# Side-chain changes in a minibinder against nitrile hydratase subunit beta

The binder covers a largely hydrophobic, helical surface of nitrile hydratase subunit beta, bordered by a glutamate and a loop containing glycine and proline. All structures and binding effects described here are computed predictions, not experimental findings.

Target sequence: MDGVHDLAGVQGFGKVPHTVNADIGPTFHAEWEHLPYSLMFAGVAELGAFSVDEVRYVVERMEPRHYMMTPYYERYVIGVATLMVEKGILTQDELESLAGGPFPLSRPSESEGRPAPVETTTFEVGQRVRVRDEYVPGHIRMPAYCRGRVGTISHRTTEKWPFPDAIGHGRNDAGEEPTYHVKFAAEELFGSDTDGGSVVVDLFEGYLEPAA

Starting binder, 90 residues: NPAFDEAISLIAKLEQMIADSDDPDMSEEERERRVRTFRVAEALVRQFKADPDISDEFARLLAAHYVYLLGNEAGKAEEARRIHRRLLRQ

The binder's second helix lays V40 and L44 across a patch that includes target V77, V80, M84 and F103, with the third helix alongside. Each variant is made from, and compared with, the parent sequence, meaning the best design so far.

## A41Y/S55H/L61V/E73N

Could A41Y/S55H/L61V/E73N boost affinity for the target? No, predicted binding falls. Binder A41 touches only target V77, whereas tyrosine also reaches L35, P36 and L39 and hydrogen bonds to the L35 backbone. The binder shifts, and its V40 leaves target V77. The ring may displace the second helix, though the other changes could contribute.

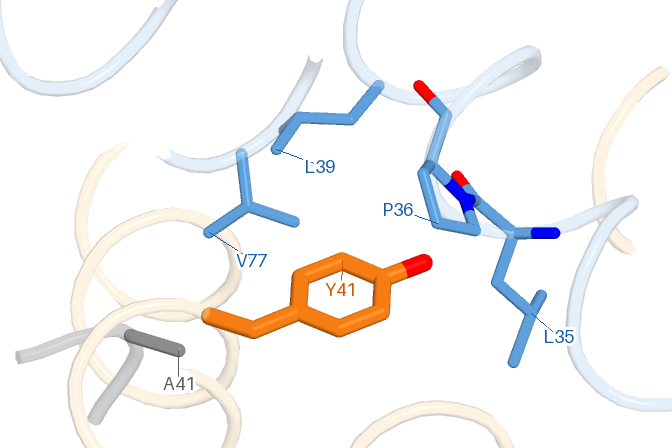
A41Y beside target L35, P36, L39 and V77, with the old side chain gray, the new one orange and target residues blue. Each close-up shows one of several predicted models, with close polar atoms joined by dashes; the description keeps to bonds found in a majority of the models.

## R36Y/Y66V/N72K

Is binding preserved in the R36Y/Y66V/N72K variant? No, it is predicted to drop sharply. In the parent sequence, binder R36 lies along the target loop and hydrogen bonds to the P102 backbone, while binder Y66 meets target V77. Losing either may matter, but the variant cannot be placed reliably.

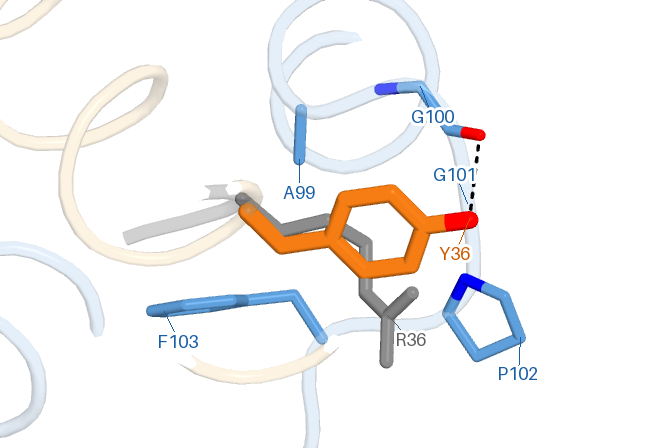
R36Y by the target loop from A99 to F103.

## D23H/N72Y/A74L/G75Y

Is D23H/N72Y/A74L/G75Y favourable or unfavourable for binding? Strongly unfavourable, by prediction. None of the replaced residues touches the target steadily, and no dependable complex emerges, so contacts do not explain the loss.

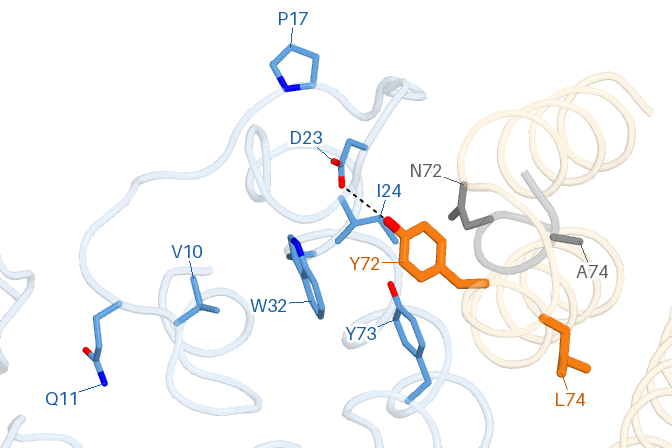
N72Y/A74L with target residues including I24, W32 and Y73.

## R36S/I54Y/S55Y/E73W

Could R36S/I54Y/S55Y/E73W strengthen binding? No, modelled binding is far weaker. Serine is probably too short to follow the target loop as binder R36 does, and binder I54, which meets target L47, is replaced too. The new arrangement is too uncertain to separate these effects.

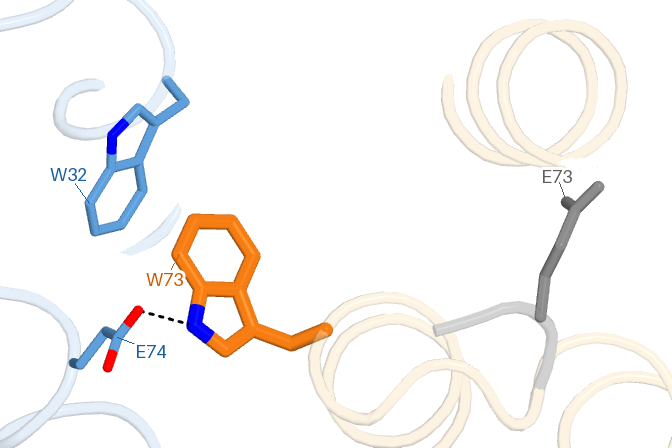
E73W near target W32 and E74, with the old binder laid onto the new pose.

## Q47A/Y66F/N72A

Does binding hold up with Q47A/Y66F/N72A? Yes, it is essentially preserved in the prediction. Binder A47 keeps glutamine's contact with target L90 but loses M84, while binder F66 retains target V77 and adds V80. The pose shifts, and gains plausibly offset losses. The parent sequence stays.

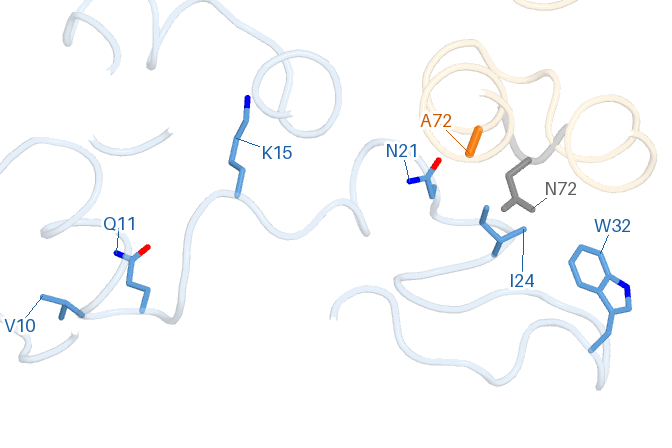
N72A with target residues including N21, I24 and W32.

## P24Y/R36I/A43Y/E73M

Does P24Y/R36I/A43Y/E73M help or hurt binding? It is predicted to hurt greatly. Branched isoleucine may follow the target loop less well than binder R36, and tyrosine adds bulk where binder A43 meets target L98. Without a trustworthy pose, both explanations are tentative.

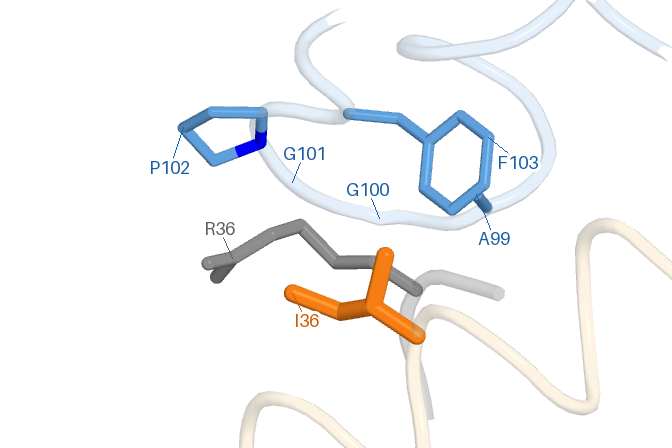
R36I alongside target residues A99 to F103.

## V40Y/H65M/E73Y/G75F

Could V40Y/H65M/E73Y/G75F raise affinity? No, computed binding is probably reduced. The binder sits differently: its residue 40 leaves target V77, L95 and F103 for E46, and its M65 covers the patch around target V80, whereas histidine only grazes target Y37. Tyrosine may be too large for the valine's site.

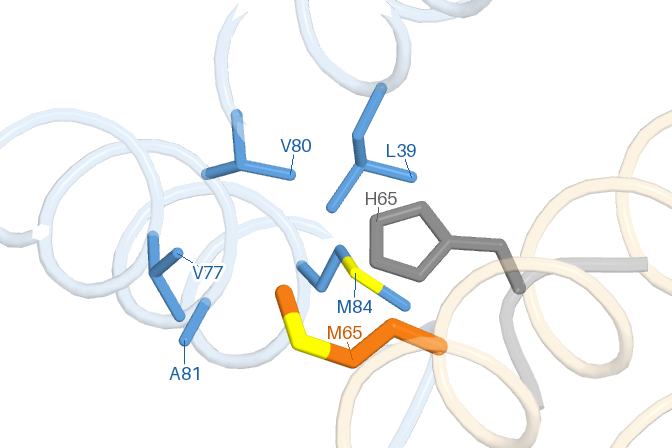
H65M with target L39, V77, V80, A81 and M84, the old binder overlaid on the new pose.

## F58T

Is binding preserved with F58T? Preserved and improved, the model predicts. Binder F58 rests against target V44 and L47; threonine instead meets F41, A42 and E46, hydrogen bonding to the glutamate. As the pose shifts, binder R33 takes over the salt bridge to target E74 from binder R34, and binder L44 gains target V77. Replacing the ring with a smaller, polar group may let the helices settle better. This variant becomes the parent sequence.

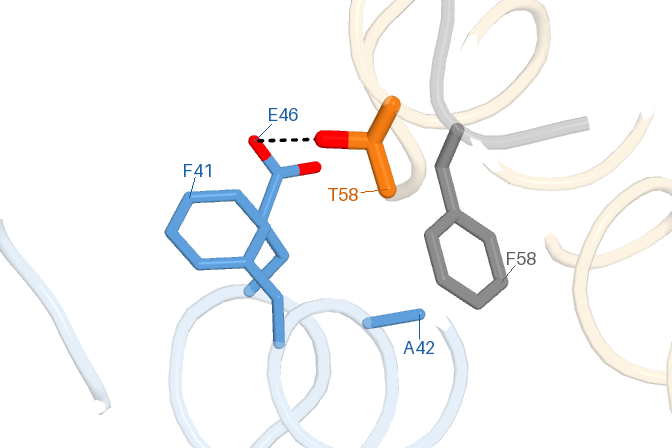
F58T beside target F41, A42 and E46, with the old binder superimposed on the new pose.

## L44A/Y68I/L69A

Is L44A/Y68I/L69A favourable or unfavourable? Very unfavourable for predicted binding. Binder L44 covers target V77, V80 and A81, and binder L69 touches target L35 and Y73. Alanines would remove much of that hydrophobic surface, a likely cost, although the new contacts cannot be established.

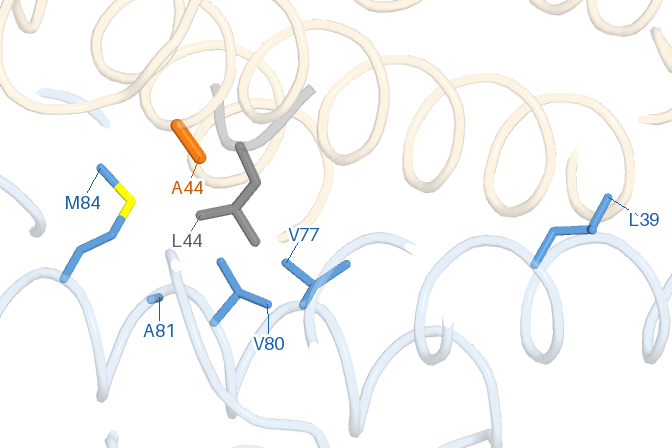
L44A facing target L39, V77, V80, A81 and M84.

## R36Y/L44W/F48W/L69Y

Could R36Y/L44W/F48W/L69Y tighten binding? No, a large loss is expected. Binder L44 and F48 already fit against the target helices, so tryptophans may crowd them. The arginine on the target loop is also replaced, and no convincing pose shows which change matters most.

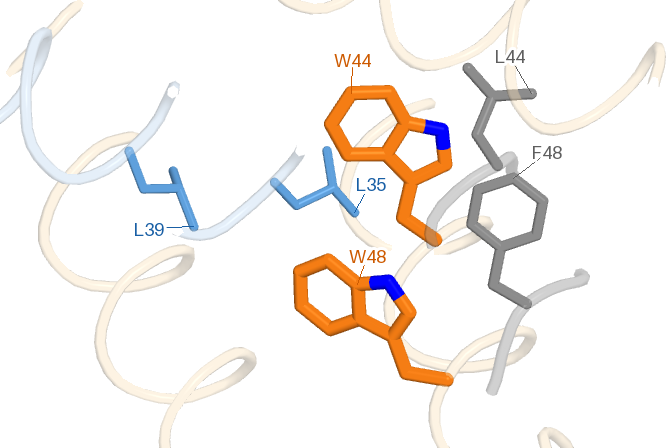
F48W/L44W near target L35 and L39, with the old binder laid onto the new pose.

## V40M/S55N/T58E/H65S

Is binding maintained with V40M/S55N/T58E/H65S? No, predicted binding falls steeply. In the parent sequence, binder S55 and T58 hydrogen bond to target E46, and binder H65 to target H34 and S38. Glutamate at 58 could repel target E46, and methionine may overfill the valine's site, but the variant's placement is unresolved.

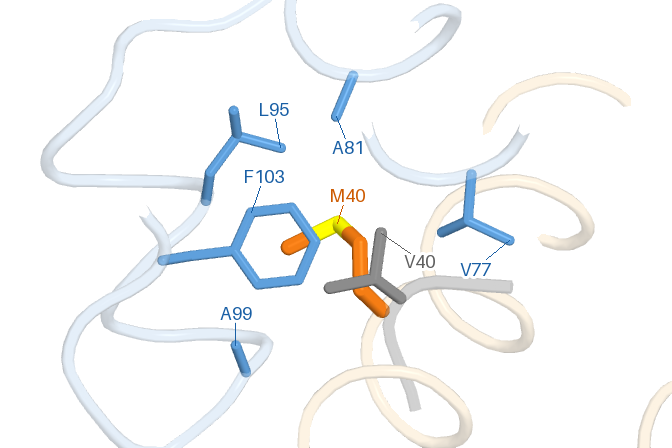
V40M among target V77, A81, L95, A99 and F103.

## V40F/D51L/D53R

Does V40F/D51L/D53R work for or against binding? Heavily against, in the model. Binder V40 nestles among target V77, A99 and F103, where a phenyl ring may not fit. Two binder aspartates near target L47 also go, and with no reliable complex the cause stays open.

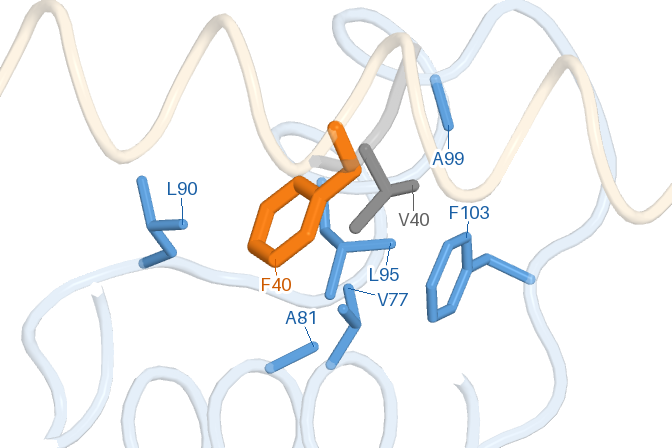
V40F with target residues including V77, L95, A99 and F103.

## T58Y/Y68Q/R81K

Could T58Y/Y68Q/R81K boost affinity? No, it is predicted to reduce it. Binder Y58 still touches target A42 and E46 but lacks threonine's hydrogen bond, and binder Q68 gives up target E31 and H34. The binder shifts and its R33 loses the bridge to target E74. Restoring a ring at 58 may undo the earlier benefit.

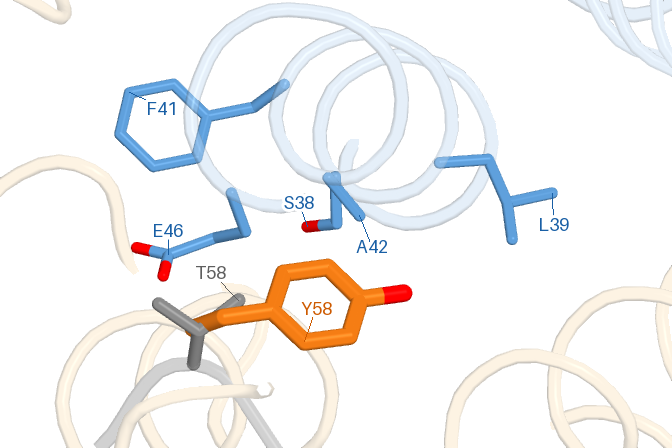
T58Y beside target S38, L39, F41, A42 and E46.

## F38I/V40N/S55H/H84L

Does F38I/V40N/S55H/H84L preserve binding? No, computed binding is greatly reduced. All four original residues touch the target. Asparagine would bring a polar amide to the hydrophobic site of binder V40, which seems costly, though the model finds no secure arrangement to confirm it.

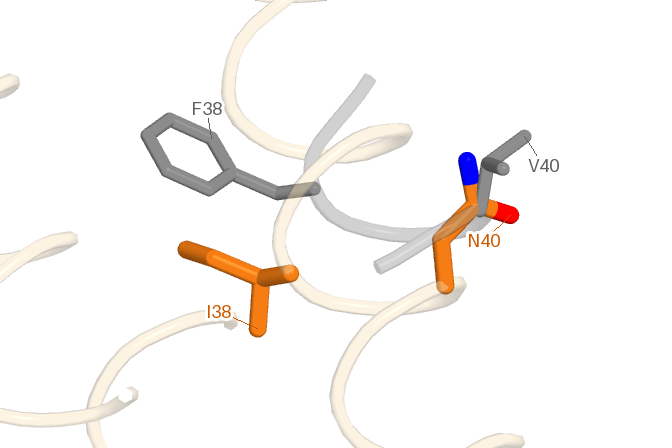
V40N/F38I with the old binder overlaid on the new pose and no target residue close enough to draw.

## A43I

Is A43I favourable or unfavourable? Neither; it looks neutral in the prediction. Isoleucine extends alanine's contact with target L98 to L95 and A99, but binder R39 loses its hydrogen bond to the target A99 backbone. These and other exchanges may cancel, and the parent sequence is unchanged.

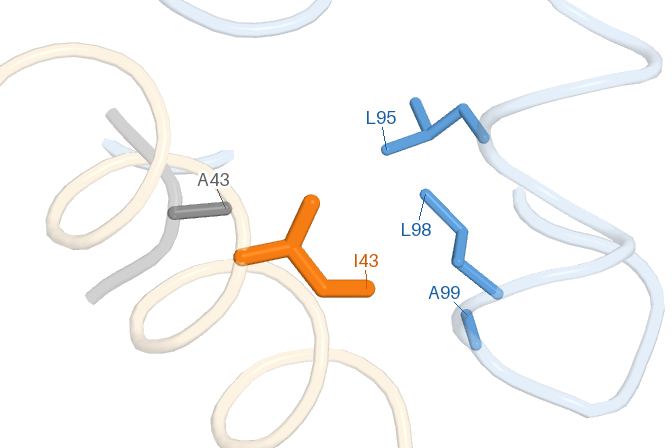
A43I against target L95, L98 and A99.

## A43I/T58Q/Y66W/L70M

Could A43I/T58Q/Y66W/L70M strengthen binding? Yes, predicted binding improves. Binder Y66 only brushes target L35 and binder L70 has no steady partner; in the shifted pose, tryptophan reaches target V80 and methionine target V77. Binder Q58 trades the hydrogen bond to target E46 for contact with L47, and binder I43 again spans target L95, L98 and A99.

Since A43I alone is neutral, the gain probably needs the other changes, perhaps through fuller coverage of the hydrophobic patch. All four enter the parent sequence.

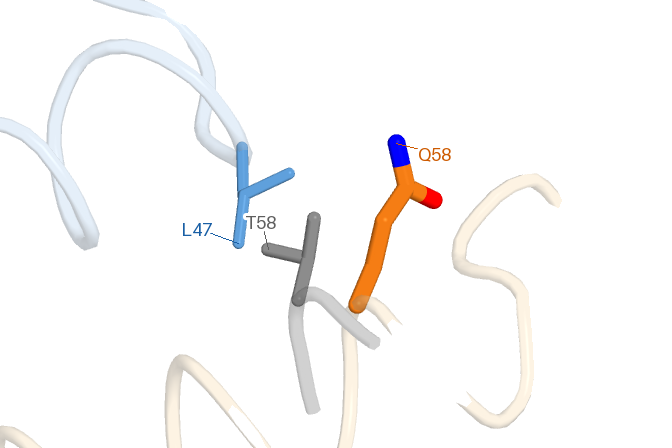
T58Q next to target L47, with the old binder superimposed on the new pose.

## L10Y/R34K/N72V

Is binding preserved in the L10Y/R34K/N72V variant? Preserved and slightly improved, by prediction. Binder K34 forms a salt bridge with target E74, which the arginine only skims. Binder V72 keeps asparagine's contact with target Y73, whose backbone gains a hydrogen bond from binder E73. Binder position 10 has no steady contact before or after. The added polar links may explain the small gain, and all three changes are carried forward.

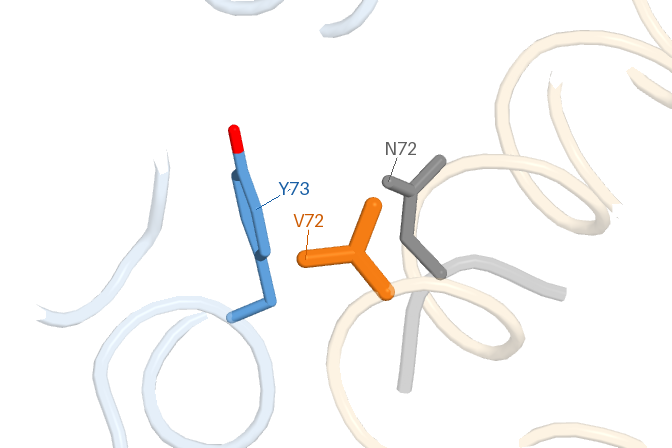
N72V beside target Y73.

## L44V/Y68W/E73M

Does L44V/Y68W/E73M help or hurt? Neither; modelled binding stays about level. Binder V44 keeps target V80 and M84 but loses V77 and A81, while binder W68 gains target W32 and P36. Methionine at 73 removes a negative charge near target E74, along with the hydrogen bond to target Y73. The effects appear to balance, and the changes are not kept.

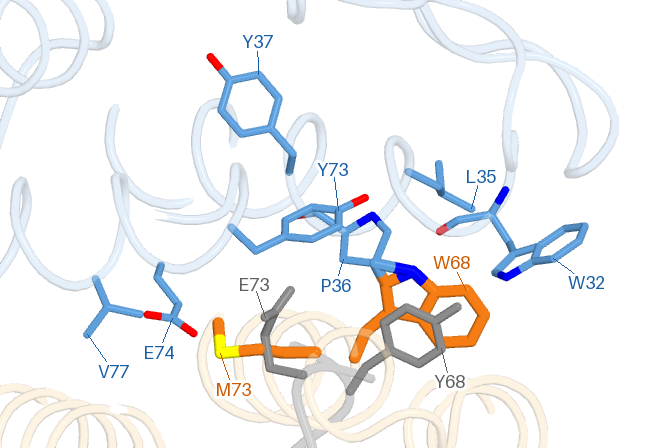
E73M/Y68W with target residues including W32, P36, Y73 and E74.

## What this target wants from a binder

The best design carries L10Y/R34K/A43I/F58Q/Y66W/L70M/N72V. It is predicted to bind far better than the start, with moderate confidence in its interface.

Its sequence: NPAFDEAISYIAKLEQMIADSDDPDMSEEERERKVRTFRVAEILVRQFKADPDISDEQARLLAAHWVYLMGVEAGKAEEARRIHRRLLRQ

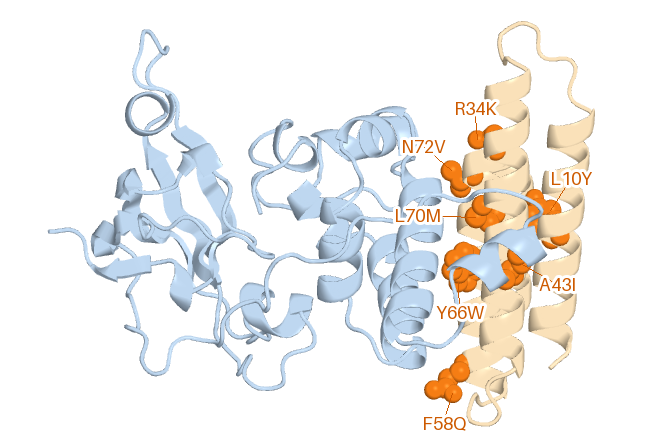
The final complex, with the target pale blue, the binder pale orange and side chains that differ from the start as orange spheres.

The predictions favour a hydrophobic face on the binder's second helix, with compact V40 and A41, an aliphatic residue at 44, and F48, together covering target V77, V80, M84, L95 and F103. Binder position 43 accepts alanine or isoleucine. From the third helix, binder W66 and M70 add to that cover, while L69 and V72 lean on target Y73.

At the rim, they favour binder R36 along the target's A99 to P102 loop, a positive side chain near target E74, and an uncharged polar residue, threonine or glutamine, at binder position 58.

They argue against replacing binder R36, putting bulky or polar residues at 40, using alanine or tryptophan at 44, and placing a ring or a negative charge at 58. Apart from the preference for threonine over phenylalanine at 58, these cautions rest on variants with several changes, so each is an inference.